# Nanobody variants against the ribonuclease P protein component

The target is the ribonuclease P protein component from Gammaproteobacteria.

Target sequence: MNQLQDFRFRKSQRLLTSGNYSAVFDDAQIKASHPHFLILASPNAATHARLGLVIAKKNVRHAVDRNRLKRLIRETFRGKQHQMPAIDAIVLARRGSDQLNNRETAKILDKLWERVAKKANNPNPQQRNESRSRPK

Starting nanobody, numbered sequentially along the chain: ELQLVESGGGLVQAGGSLTVSCAASGFNFSLWAMGWSRQAPGKERELVAAISALGSTSYADTVKGRFTISRDNAKNTLYLQMNSLKPEDTAMYYCAKIRSLPGGRYAYWGQGTQVTVSG

Backbone model:
Amino acid sequence: MNQLQDFRFRKSQRLLTSGNYSAVFDDAQIKASHPHFLILASPNAATHARLGLVIAKKNVRHAVDRNRLKRLIRETFRGKQHQMPAIDAIVLARRGSDQLNNRETAKILDKLWERVAKKANNPNPQQRNESRSRPK
Amino acid sequence: ELQLVESGGGLVQAGGSLTVSCAASGFNFSLWAMGWSRQAPGKERELVAAISALGSTSYADTVKGRFTISRDNAKNTLYLQMNSLKPEDTAMYYCAKIRSLPGGRYAYWGQGTQVTVSG
Repeated sequence: MNQLQDFRFRKSQRLLTSGNYSAVFDDAQIKASHPHFLILASPNAATHARLGLVIAKKNVRHAVDRNRLKRLIRETFRGKQHQMPAIDAIVLARRGSDQLNNRETAKILDKLWERVAKKANNPNPQQRNESRSRPK
Repeated sequence: ELQLVESGGGLVQAGGSLTVSCAASGFNFSLWAMGWSRQAPGKERELVAAISALGSTSYADTVKGRFTISRDNAKNTLYLQMNSLKPEDTAMYYCAKIRSLPGGRYAYWGQGTQVTVSG
């Protein structure tokens, strides 16, 4: 049912705009950082990844730029989500992010999503008694 | 390297119980949804139980009420407790790392452990 699938994407984004932000901010398990963007992520109770956005007016002054960044973040997330576990991920736009063109922005975000996926696939370094970590 | 090693299979009488385990290594187990699938001779592999990273569970109708999936994130171990076993439960049981996608495929599974239910 196409209507349910389209609504499902939007409902996933709305769930991340409620109290789920606090859970990620308080106990992020994955961080991927760039001078203009930060991704924080934690596991969720679902079977799919979810996305939240923090694009503060103090960092991105003009609404047209905030909307452009939202679109680019959602697009790159959709392109990478099948490579990630079921996490709630928040993308924060930092100062200077609005001065990048679409191609530059998409490249940065794709690399950040790849780092999130890579960290999710790496062994937890603090688990001692159960497994030997190996390079991926 | 990523490894999923199942154990605990064996021969059991109908109506009996058995626990199978999966030792996981080579990835960040605590972040991934995990599951148990099974494959009987001549049949397609089916997912019988799944558990999210946070412990939310789901089951196939054929095993609901009889099987319990659980995980221990500190030990990187996945479990399947199987009660009231039937001959139809005879299969190779596989631990699976579940991909994050609608209609998703398993990202990896192990060699399996054989469960044979007689009687």

Every structure and every gain or loss described here is computed rather than measured.

Design 1. The binder mutation Trp32Tyr is predicted to bind worse than the starting sequence, which remains the parent sequence. Trp32, in CDR1, rests against target Met84 and Pro85 and hydrogen-bonds to the backbone of target Ala120. The variant cannot be placed reliably, but tyrosine's smaller ring may be unable to supply both the packing and the bond.

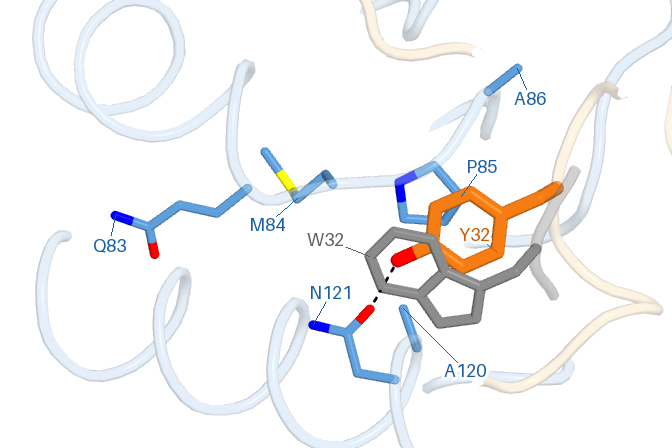
Binder mutation Trp32Tyr, with the old side chain gray, the new one orange, and target residues including Met84, Pro85 and Ala120 blue. Only one of the repeated predictions is pictured each time, with dashes for its possible hydrogen bonds; a bond that most other predictions lack is treated as absent in the text.

Design 2. Leu54Phe, in CDR2, decreases predicted affinity. The leucine lies across target Pro43, Asn44 and Ala45, where a strand gives way to a loop. Phenylalanine's contacts are uncertain, though a broad, rigid ring may fit this surface less well.

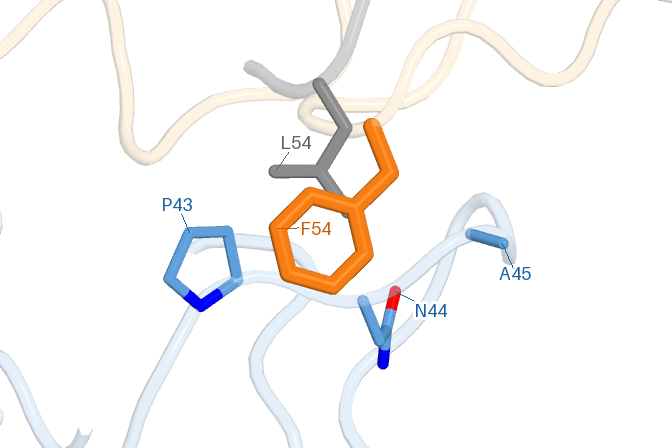
Leu54Phe with target Pro43, Asn44 and Ala45.

Design 3. Leu54Arg scores below the parent sequence. No dependable binding arrangement emerges. Replacing leucine with a long, charged side chain plausibly sacrifices nonpolar contact with target Pro43 and Ala45.

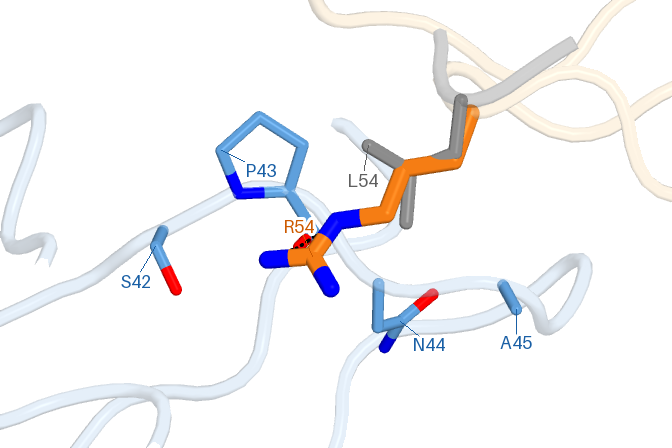
Leu54Arg with target Ser42, Pro43, Asn44 and Ala45.

Design 4. Leu31Tyr with Leu101Asn makes a poorer predicted binder. In the parent sequence, CDR1's Leu31 meets target Ile30, Pro43 and Ala120, while CDR3's Leu101 meets target Gln81 and His82. Both replacements add polarity, but the new contacts are unresolved and neither mutation can be blamed individually.

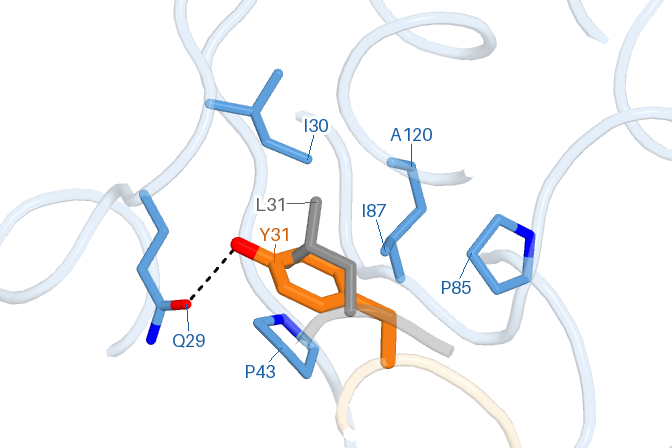
Leu31Tyr with target residues including Ile30, Pro43 and Ala120.

Design 5. The predicted effect of Leu54Met is negative. Methionine is hydrophobic and close to leucine in size, yet the variant has no reliable placement. Together with designs 2 and 3, this suggests that target Pro43 to Ala45 prefers leucine's branched shape, and that hydrophobicity alone is insufficient.

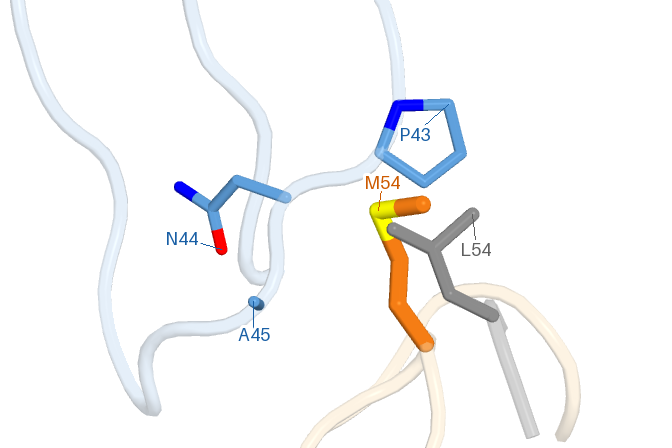
Leu54Met with target Pro43, Asn44 and Ala45.

Design 6. Ser30Thr with Ser100Thr is predicted to bind worse. Binder Ser30, in CDR1, only grazes target Asn124. Binder Ser100, in CDR3, sits against target His48 and Pro85 and hydrogen-bonds to the target backbone at Ala49, Met84 and Pro85. An extra methyl group could crowd that site, although the paired mutations and uncertain structure leave the cause open.

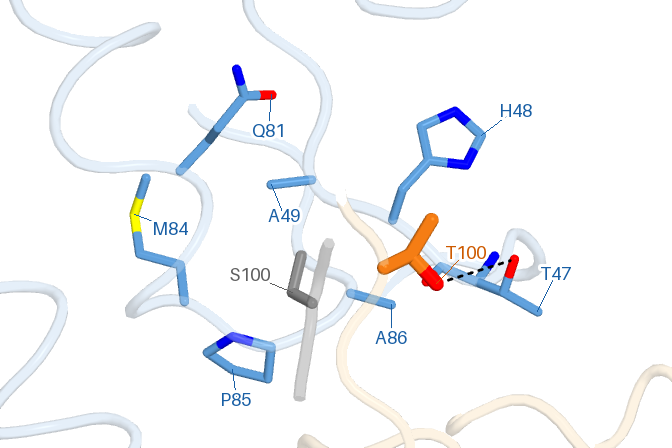
Ser100Thr with target residues including His48, Ala49, Met84 and Pro85.

Design 7. Ser100Gly with Leu101Ala increases predicted affinity, and both enter the parent sequence. The binder shifts: Gly100 gives up serine's side-chain interactions, keeps the backbone hydrogen bond with target Met84 and now pairs backbone to backbone with target Ala49. Binder Ala101 still contacts target Gln81 and His82, and binder Pro102 gains contact with target Arg10. Smaller residues may let CDR3 settle closer, though their separate contributions are unknown.

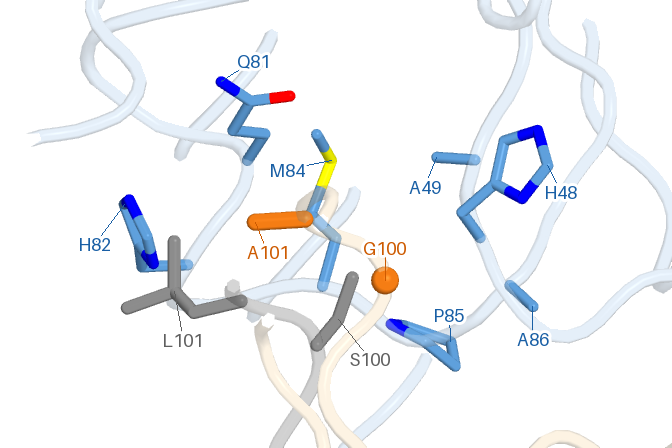
Ser100Gly and Leu101Ala with target residues including Ala49, Gln81, His82 and Met84.

Design 8. Ala33Ser, in CDR1, scores above the parent sequence and is carried forward. Alanine leans on target Thr47, whereas serine only brushes target Ala46 and Ala86, so the local contacts do not explain the gain. The benefit may be indirect, since binder Arg99 acquires a hydrogen bond to the backbone of target His82.

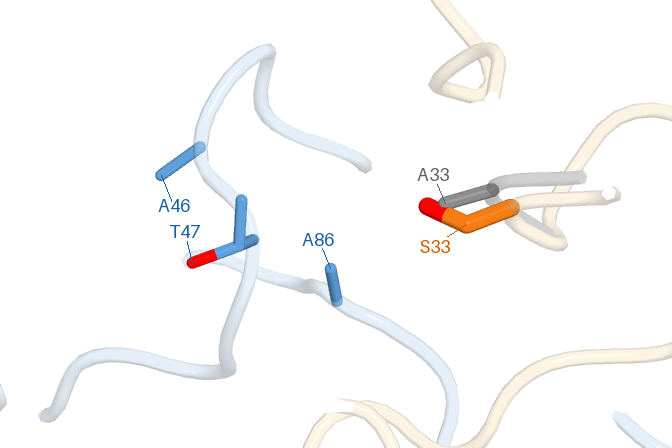
Ala33Ser with target Ala46, Thr47 and Ala86.

Design 9. Gly26Tyr with Trp32Met, both in CDR1, is predicted to bind far worse. Binder Gly26 lies at the fringe, near target Asn121 and Pro123, and the variant's own contacts are uncertain. Methionine lacks the ring that covers target Met84 and Pro85 and the NH that bonds to target Ala120. That loss is a plausible cause, but the added bulk at binder position 26 may also matter.

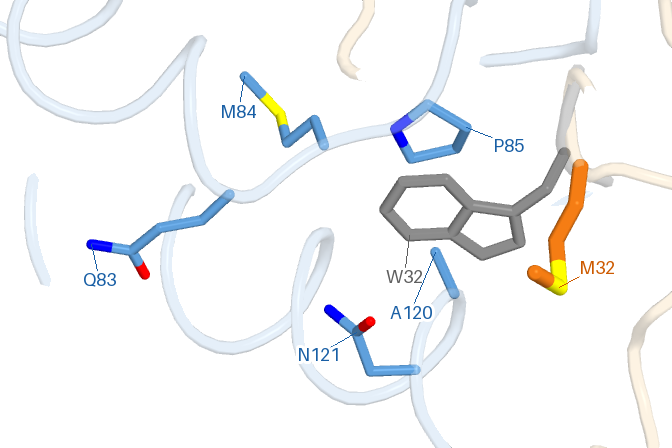
Trp32Met laid onto the earlier design's pose, with target residues including Met84, Pro85 and Ala120.

Design 10. Leu31Ile with Lys97Ser sharply decreases predicted affinity. Binder Ile31 retains target Pro43 and Ala120 but trades target Ile30 for Pro85. In CDR3, the short Ser97 loses lysine's hydrogen bond to target Asn121 and finds no stable partner. Binder Phe27 also leaves that asparagine, and binder Asn28 loses its backbone bond with target Ala120. The pair seems to loosen the modelled hold on this helix end.

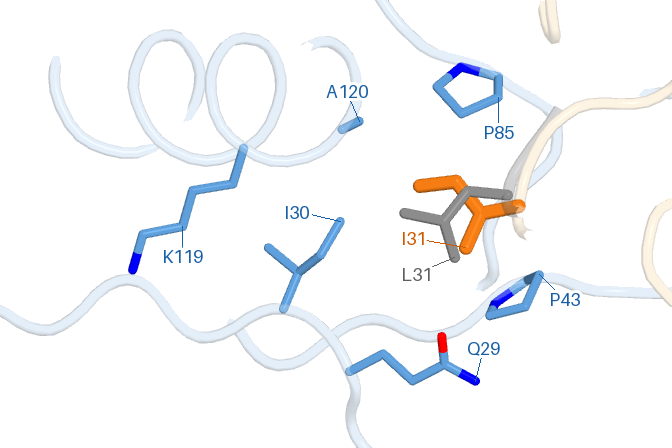
Leu31Ile with target residues including Ile30, Pro43, Pro85 and Ala120.

Design 11. Arg99Phe, in CDR3, gives a better predicted binder and joins the parent sequence. Arginine's hydrogen bond to the backbone of target His82 gives way to ring packing against target His82 and Gln83. Binder Asn28 also gains contact with target Pro125, and binder Pro102 with target His48. An exposed hydrogen bond competes with water, so covering this loop with a ring may be worth more.

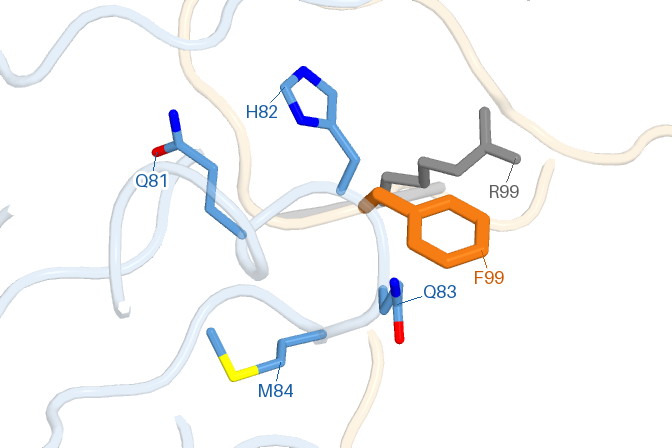
Arg99Phe with target Gln81, His82, Gln83 and Met84.

Design 12. The predicted effect of Ser52Asn, in CDR2, is strongly negative. Asparagine keeps serine's contact with target Ala45 and adds a hydrogen bond to its backbone, but binder Leu54 loses contact with target Pro43. The larger side chain may displace its neighbor, costing more than the new bond returns.

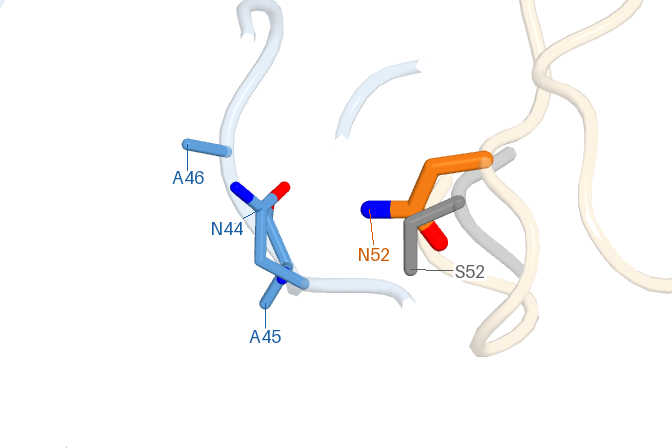
Ser52Asn with target Asn44, Ala45 and Ala46.

Design 13. Ser56Tyr, in CDR2, scores below the parent sequence. Like serine, tyrosine rests on target Ala45, so the ring finds no new partner. Meanwhile binder Pro102 loses contact with target His48, suggesting that bulk in one loop can disturb another.

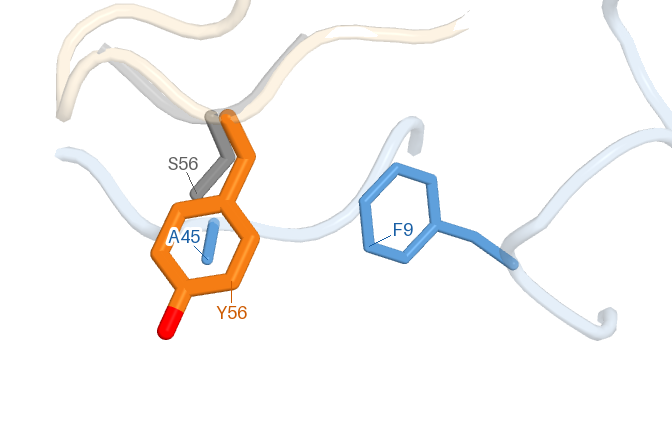
Ser56Tyr with target Phe9 and Ala45.

Design 14. Ala53Val with Pro102Asn makes a much poorer predicted binder. CDR2's Ala53 fits against target Pro43, and CDR3's Pro102 against target Arg10, Gln13 and His48. Valine might crowd the first site, and asparagine removes proline's rigidity at the second. With no trustworthy structure for the variant, either explanation remains possible.

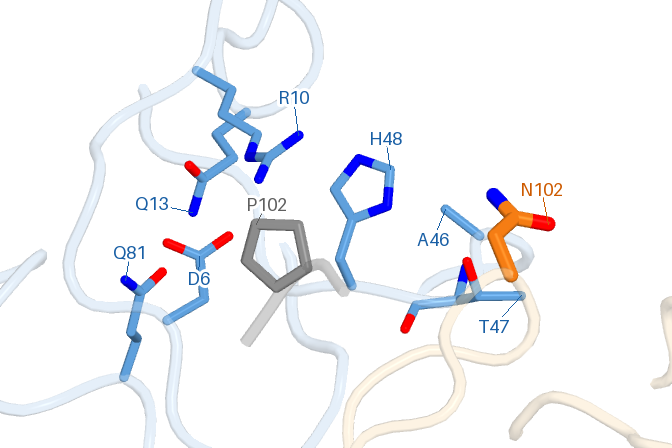
Pro102Asn laid onto the earlier design's pose, with target residues including Arg10, Gln13 and His48.

Design 15. Leu54Lys with Arg105Leu scores far below the parent sequence. The binder sits differently, with Lys54 touching target Pro43 and Asn44 but no longer Ala45, and CDR3 position 105 moving from target Leu4 to His48. The result agrees with the other Leu54 replacements, although Arg105Leu may share responsibility.

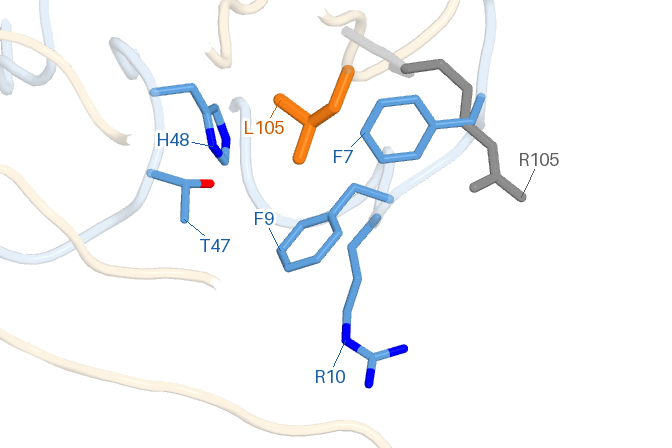
Arg105Leu with the old binder laid onto the new pose, showing target residues including Phe9, Arg10 and His48.

Design 16. Trp32Arg greatly decreases predicted affinity. Tryptophan covers target Met84, Pro85 and Ala120, whereas the variant has no well-defined placement. Arginine can donate hydrogen bonds, but its charge and flexibility probably make it a poor substitute for an indole ring on this nonpolar patch.

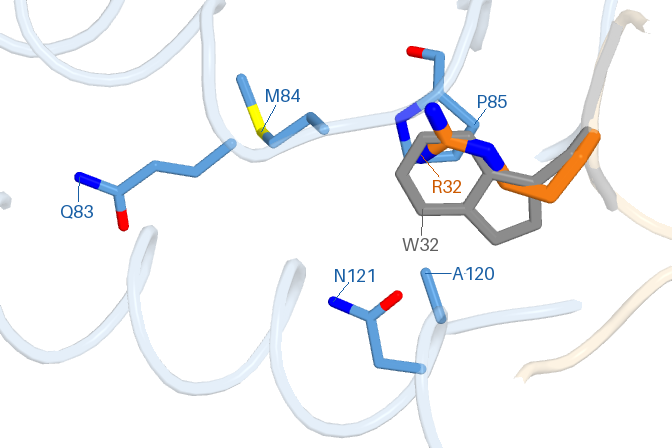
Trp32Arg laid onto the earlier design's pose, with target residues including Met84, Pro85 and Ala120.

The best overall is design 11, which carries Ala33Ser, Arg99Phe, Ser100Gly and Leu101Ala. It is predicted to bind far better than the starting sequence, with moderate confidence in its modelled interface.

Final sequence: ELQLVESGGGLVQAGGSLTVSCAASGFNFSLWSMGWSRQAPGKERELVAAISALGSTSYADTVKGRFTISRDNAKNTLYLQMNSLKPEDTAMYYCAKIFGAPGGRYAYWGQGTQVTVSG

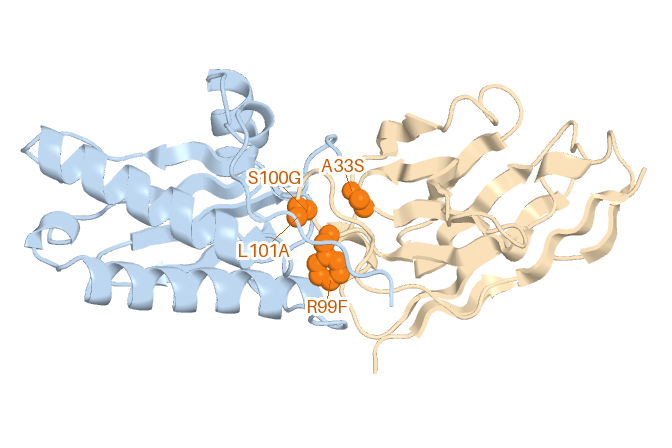
The whole final complex, with the target pale blue, the binder pale orange and side chains that differ from the start as orange spheres.

The predictions favor a binder that combines closely fitted nonpolar side chains with hydrogen bonds to the target backbone. In CDR1, that means Trp32 against target Met84, Pro85 and Ala120, with serine at binder position 33. In CDR2, it means Leu54 across target Pro43 to Ala45, flanked by small serines at binder positions 52 and 56. In CDR3, they favor aromatic Phe99 against target His82 and Gln83, followed by the compact Gly100 and Ala101 pair, whose glycine bonds to target Ala49 and Met84.

The binder's hydrophobic Leu31, small Ala53, hydrogen-bonding Lys97, rigid Pro102 and long Arg105 also appear worth keeping, though each is tested only alongside another mutation. The predictions argue against replacing binder Trp32 or Leu54, even with similar residues, and against enlarging the small CDR2 side chains, even when doing so adds a hydrogen bond.